Interviewer: How does a nanobody grip a surface where greasy side chains sit among charges and exposed loop backbone?

Designer: It has to cover the hydrophobic parts while leaving polar groups with partners or water. That is the problem on this response regulator from Gammaproteobacteria. All structures and outcomes here are computed predictions, plausible but not confirmed by measurement.

Interviewer: The target sequence is: VLGHHISMRSWPGQGSVFSITLDRAQPMPSSLTQTVAMVNEKGSELQHLRVLCVDNEPDILVGMRDLLERWGCEVKTASDIHGSLKALEGQWIPDVILSDYRLDNGRTGLEVLQQCRLRLGDCFAGVIISADRNPDILDGIQSSGFRFMAKPIKPLKLRALLNSLS

The starting nanobody is: QVQLVESGGGLVQAGGSLRLSCAASGFTVSRNTMGWYRQAPGKQRELVAAINHDGDIFYADFVKGRFTISRGNAKNTVYLQMNSLSVEDTAVYYCATVVRRRGSRPSDRYWGQGTQVTVSS

Backbone model:
Amino acid sequence: VLGHHISMRSWPGQGSVFSITLDRAQPMPSSLTQTVAMVNEKGSELQHLRVLCVDNEPDILVGMRDLLERWGCEVKTASDIHGSLKALEGQWIPDVILSDYRLDNGRTGLEVLQQCRLRLGDCFAGVIISADRNPDILDGIQSSGFRFMAKPIKPLKLRALLNSLS
Amino acid sequence: QVQLVESGGGLVQAGGSLRLSCAASGFTVSRNTMGWYRQAPGKQRELVAAINHDGDIFYADFVKGRFTISRGNAKNTVYLQMNSLSVEDTAVYYCATVVRRRGSRPSDRYWGQGTQVTVSS
């Protein structure tokens, strides 16, 4: 804790209350959480990250927005595939799309992500959130190049996932 | 520098055809998703058609088989062939792409200046 240097990885300009790149070879270039916390206050790696959240449950969307905005993300939400695609028609381009797997009327978050890719190409990272452990579903998600996160959503795991995507 | 320049718009009678072109520079059209959008006065921009690097194509429902998106990779150009035009197709048509620049976040959508299509009855 206290016993070590400030661990720092520089990046250009961001978090730049302080733009000097520091070669403070972080004694513990841990991939888990340590490096992120050193550069900026909480939310430094996620500041201004644009996230589209897709889920047919309104309370989940509210909770996800609250959590992500606390980390500094810009958040839009949608409850179905139509709303998801509508969110993409303007200038705002998500960096990450988080979608529940099972949506209303038999539609899936995989369909949402695939339709978003048709419009945006590979400029976003897609994540499916599901309690379903069916290997065929997981294989479909992975073969499409999207990530998977198991329910229940744990904030620290979500934050780590988003940092790994940024 | 990413630049997109549309051409081929104009005045056409209902039932007629136009072919729009979008010349791109600063990136390679075959490695990115390219789209055609339109905006009628007082309305929001809406997606008309898109083609991604794998050649997968999307058309908006209102296209109804009348338009065809394609690309000329040797000319770094994207096209929109528009047939059976109606008054409702009157709009400024824009070419767009989303490019992830090194060190840039978030990704940005780049637009051309637009080309006017006017369909008279």

Numbering is sequential along each chain, not an antibody scheme. What does A50V+F58S do in the binder's second binding loop, CDR2?

Designer: Predicted affinity falls. A50 originally grazes target L118, while F58 rests against target L118 and R119. The variant has no reliable pose, so the lost ring and the added bulk are both possible causes.

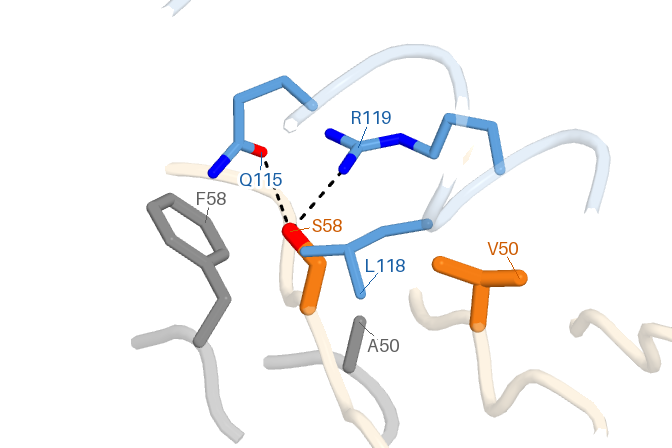
A50V+F58S near target Q115, L118 and R119, with old side chains gray, new ones orange and target residues blue. In every panel, a dashed line is a polar contact in that particular model; the discussion ignores those that don't recur across predictions.

Interviewer: And F58Y alone?

Designer: Predicted affinity rises sharply, making this the best design so far. The ring stays on target L118 but leaves R119. In the binder's framework, Y37 gains contact with target R119, L47 with target L118, and Q44 hydrogen-bonds to target H82, although binder R100 loses its bond to the target backbone. The benefit may come from this resettling more than from the hydroxyl itself.

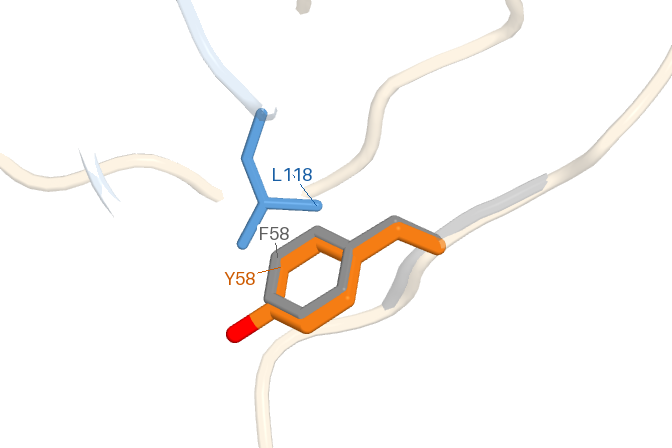
F58Y beside target L118, with the old binder laid onto the new pose.

Interviewer: Carrying Y58 forward, what about H53Q in CDR2?

Designer: It lowers predicted affinity. Histidine brushes target D122, and glutamine only brushes G121 and D122. Binder T33 and R109 gain contacts, but the newly acquired framework contacts disappear, which may outweigh that.

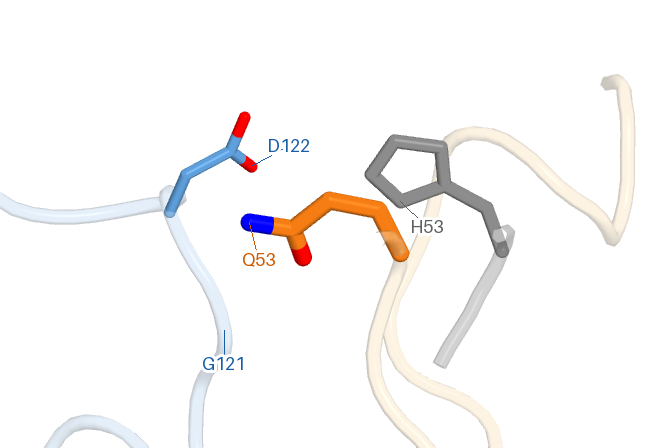
H53Q beside target G121 and D122.

Interviewer: How does Y58D+R100Q fare, spanning CDR2 and CDR3?

Designer: Predicted affinity falls steeply. The binder gives up the ring on target L118 and an arginine skimming target D122 and C123, and no dependable pose emerges. Aspartate is a poor chemical match for leucine, but this pair cannot assign blame.

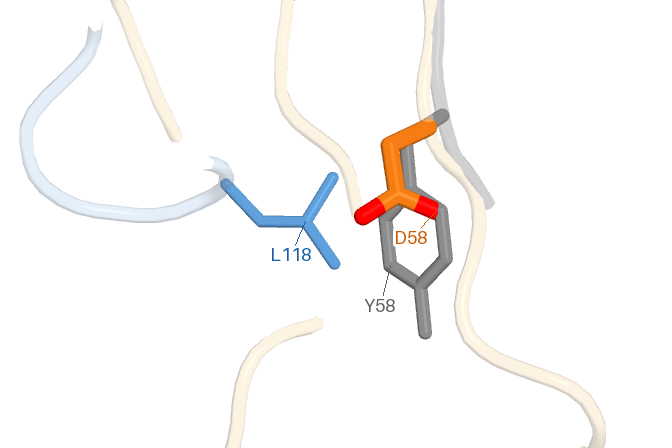
Y58D near target L118, with the variant laid onto the earlier pose.

Interviewer: What about R100K?

Designer: There is a large fall in predicted affinity. Lysine keeps the charge and lies closer against target C123 than arginine does, yet the framework contacts with target H82, L118 and R119 go. The local contacts do not explain so large a loss.

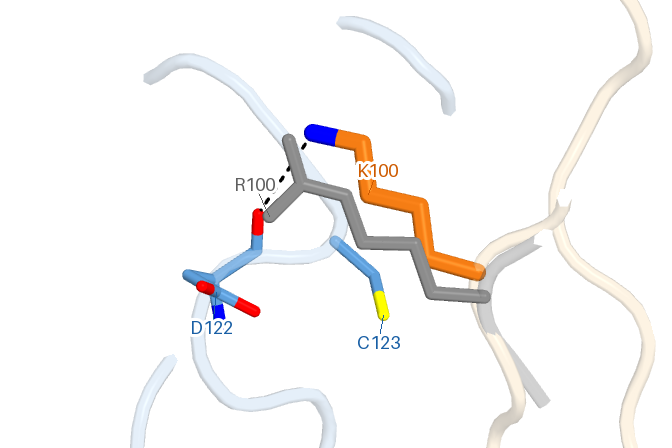
R100K beside target D122 and C123.

Interviewer: Further along CDR3, what does R105M+R109Y do?

Designer: Predicted affinity drops a long way. R105 lies against target D95 and S166, while R109 bonds to the backbone of target L88 and Q91 and touches I93 and L120. Neither replacement reproduces arginine's hydrogen-bond donors, a possible cause, though the variant cannot be placed reliably.

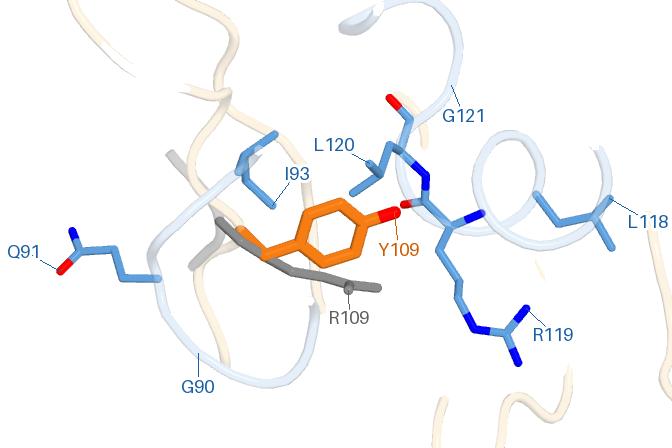
R109Y near target Q91, I93 and L120, with the variant laid onto the earlier pose.

Interviewer: And R109S by itself?

Designer: Predicted affinity falls heavily, with no trustworthy pose. This isolates position 109. Serine is probably too short to reach the backbone of target L88 or to lie across I93 and L120 as arginine does.

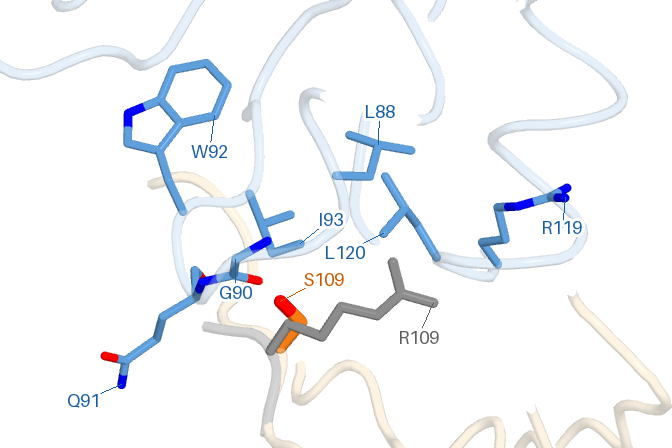
R109S near target L88, Q91 and I93, with the variant laid onto the earlier pose.

Interviewer: What happens with V98Y+R105G, both in CDR3?

Designer: The fall in predicted affinity is large. V98 nestles among target I93, L120 and C123, where tyrosine may not fit, and glycine removes the side chain meeting target D95 and S166. The pose is uncertain, and either mutation could be responsible.

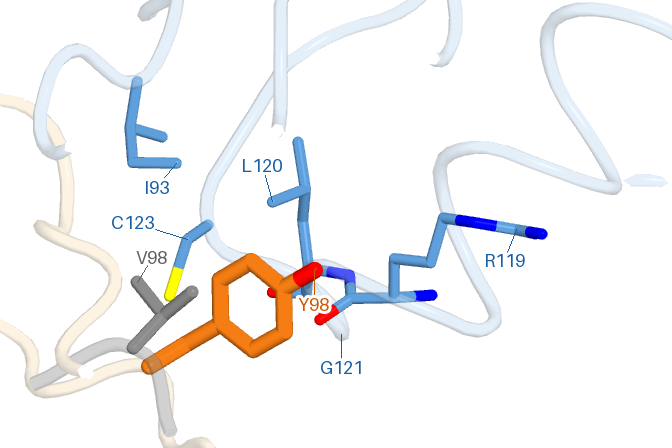
V98Y near target I93, L120 and C123, with the variant laid onto the earlier pose.

Interviewer: And R100N+R109M?

Designer: Predicted affinity falls sharply, and the complex has no settled arrangement. Methionine could mimic the greasy stem of R109 but cannot donate its hydrogen bond to target L88. Shortening R100, beside target D122 and C123, may also contribute.

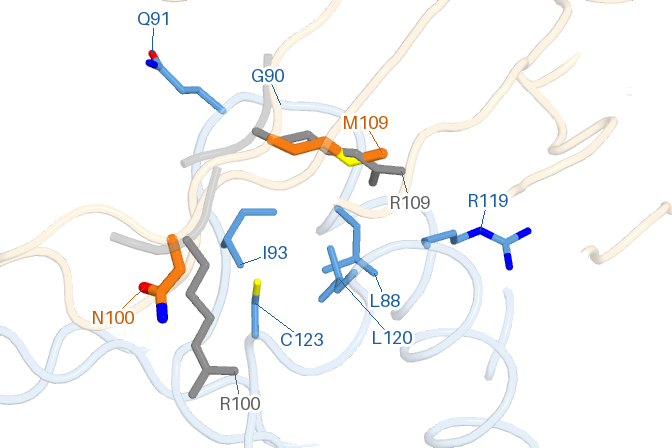
R100N+R109M near target L88, I93 and C123, with the variant laid onto the earlier pose.

Interviewer: What does P106G do in CDR3?

Designer: Predicted affinity rises, and this becomes the best design so far. Proline leans on target R50, whereas glycine just grazes D95. Binder S107 and D108 let go of target R50, and the bond to target H82 goes, but binder R105 now bonds to the backbone of target E45 and Q47, and binder S107 meets target C123. Glycine's flexibility plausibly allows this exchange.

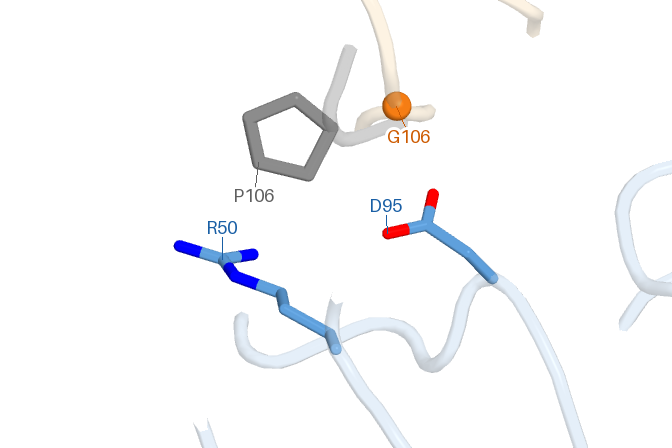
P106G beside target R50 and D95.

Interviewer: With Y58 and G106 in place, how about T33A+H53Q, in CDR1 and CDR2?

Designer: The pair raises predicted affinity and gives the new best design so far. Position 33 trades target G121 for L120, and Q53 settles against target G121 and D122, where histidine had only a faint touch. Binder S107 also gains target I93, and binder W111 bonds to target Q91. Since H53Q alone hurts in the earlier design, alanine may make room for it, but G106 differs too.

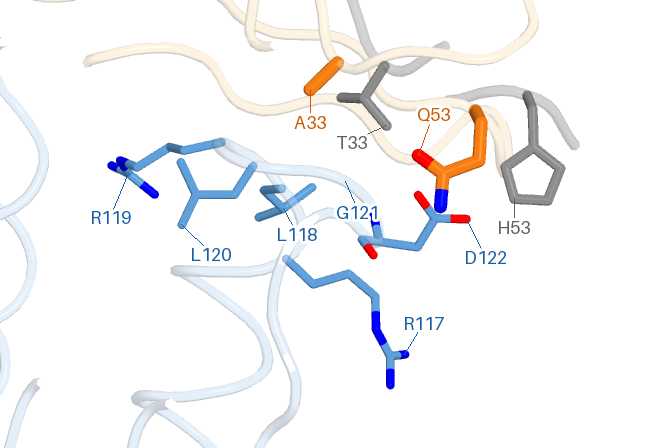
T33A+H53Q beside target L120, G121 and D122.

Interviewer: Keeping that pair, what does R100K do now?

Designer: Predicted affinity is essentially unchanged, so R100 stays. Both side chains bond to the backbone of target D122 and rest on C123. Set against its earlier large loss, this suggests that even a conservative mutation depends on the surrounding design.

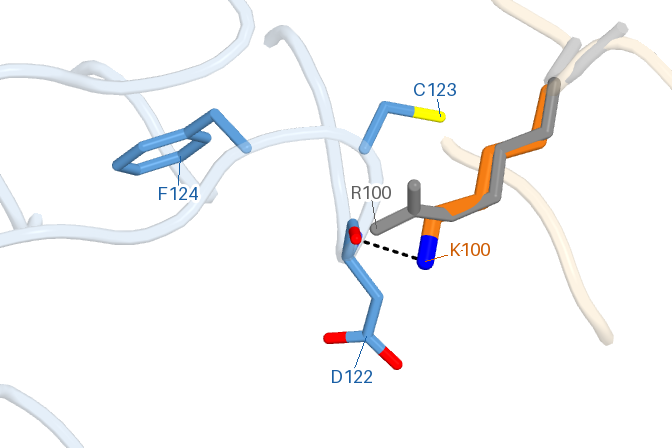
R100K beside target D122, C123 and F124.

Interviewer: What about Q53I+R105F?

Designer: Predicted affinity falls a great deal. Isoleucine retains only a slight touch on target D122. Phenylalanine still covers target L49 and D95 and adds S166, but cannot make arginine's bonds to the E45 and Q47 backbone. Binder N52 also loses target R117 and L118. Hydrophobic bulk seems a poor substitute for these polar groups, though the mutations are not separated.

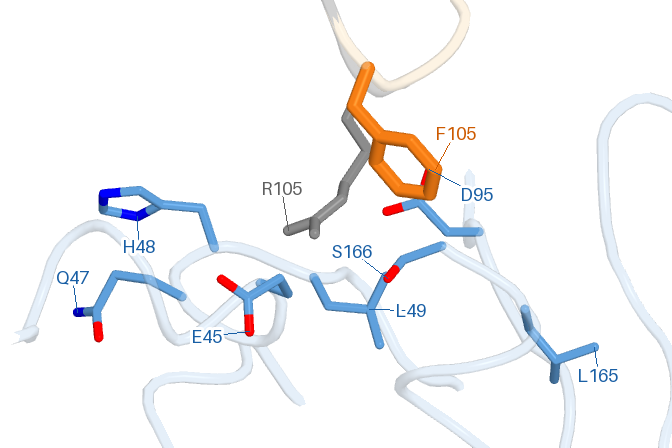
R105F near target E45, Q47, L49, D95 and S166.

Interviewer: And Y58F+V99L, in CDR2 and CDR3?

Designer: Predicted affinity holds about level, and neither is kept. Phenylalanine keeps target L118 and adds R119, while position 99 skims target C123 either way. The tyrosine hydroxyl looks dispensable in this setting, despite its earlier advantage.

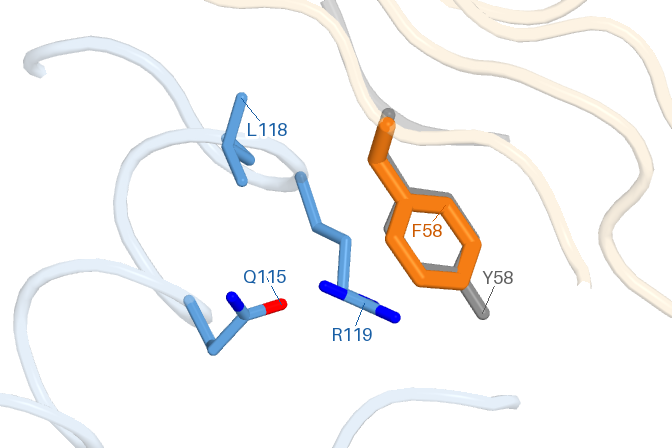
Y58F beside target Q115, L118 and R119.

Interviewer: What does V99L do alone?

Designer: It leaves predicted affinity about the same, so V99 remains. Both residues hardly reach target C123, suggesting a peripheral position. Binder N52 loses its bond to target R117 at no evident cost.

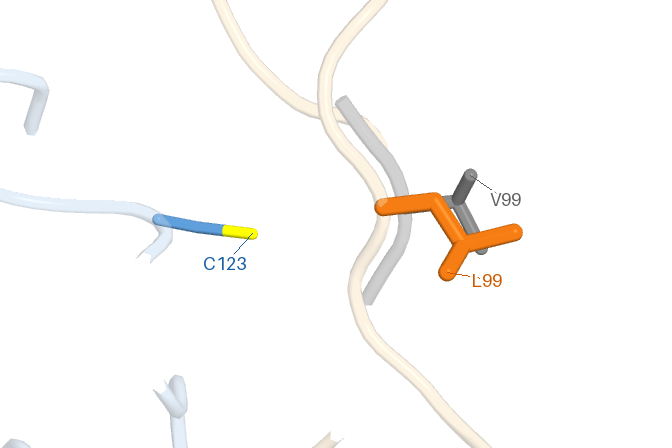
V99L beside target C123.

Interviewer: How does R100F fare?

Designer: Predicted affinity goes down. The ring contacts target D122 and C123 but lacks the hydrogen bond to the D122 backbone. Since lysine keeps that bond and holds level in this design, a positively charged donor appears useful.

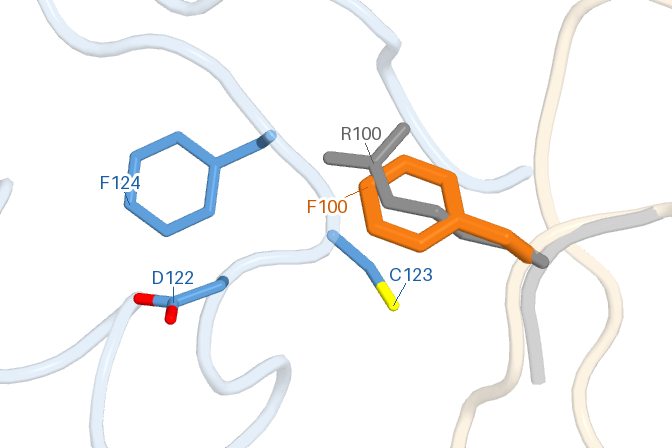
R100F beside target D122, C123 and F124.

Interviewer: And G106I?

Designer: A fall in predicted affinity follows. Isoleucine, like glycine, only grazes target D95. Binder N52 loses target L118, although binder R105 gains target S166 and binder R101 escapes the like charge of target R50. These mixed changes explain little; the loop may simply prefer glycine's freedom.

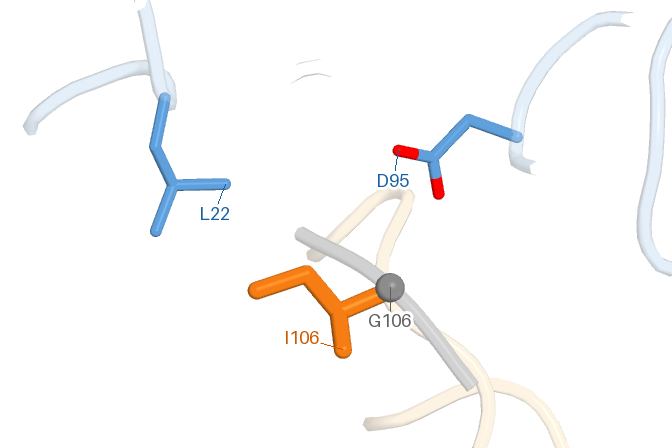
G106I with target L22 and D95.

Interviewer: What about N52L in CDR2?

Designer: Predicted affinity barely moves, and N52 stays. Asparagine bonds to the backbone of target R117 and touches L118, while leucine lies against both. With other contacts both gained and lost, packing may offset the missing bond.

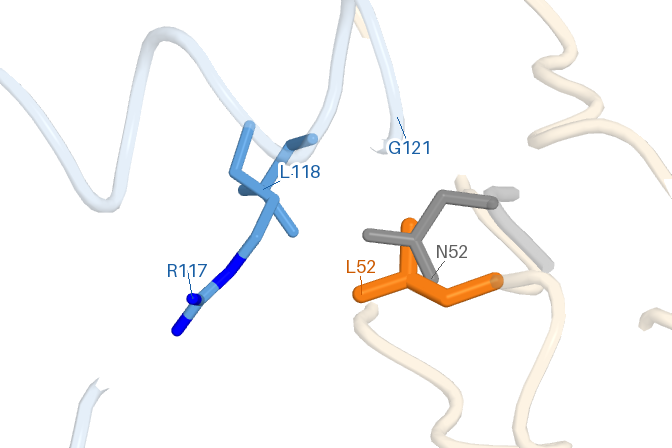
N52L beside target R117, L118 and G121.

Interviewer: Which design is best overall?

Designer: The one carrying T33A+H53Q+F58Y+P106G, with a confidently modelled interface and predicted affinity far above the start.

Its sequence is: QVQLVESGGGLVQAGGSLRLSCAASGFTVSRNAMGWYRQAPGKQRELVAAINQDGDIYYADFVKGRFTISRGNAKNTVYLQMNSLSVEDTAVYYCATVVRRRGSRGSDRYWGQGTQVTVSS

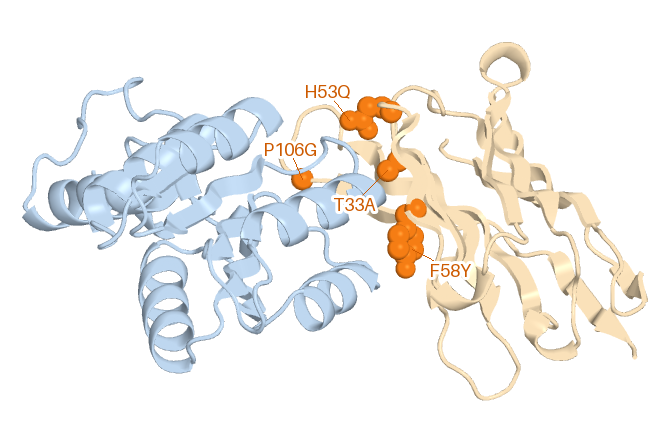
The final complex, with the target pale blue, the binder pale orange and side chains that differ from the start as orange spheres.

Interviewer: What does this target want from a binder?

Designer: The predictions favor long hydrogen-bond donors reaching its backbone. Binder R109 engages target L88 and G90, binder R105 reaches target E45 and Q47, and binder R100 meets target D122. The case for R109 is clearer than for R105, which changes only in pairs, and lysine serves at 100 only in the later design.

They also favor an aromatic ring at binder position 58 against target L118, compact V98 against target I93 and C123, and flexible glycine at 106. Small A33 and polar Q53 together suit the target stretch from L120 to D122, while binder positions 52 and 99 tolerate leucine.

They disfavor shortening R109, phenylalanine at 100, and proline or isoleucine at 106. On the weaker evidence of paired mutations, they also disfavor removing the ring at 58, enlarging 98, or making 53 and 105 hydrophobic.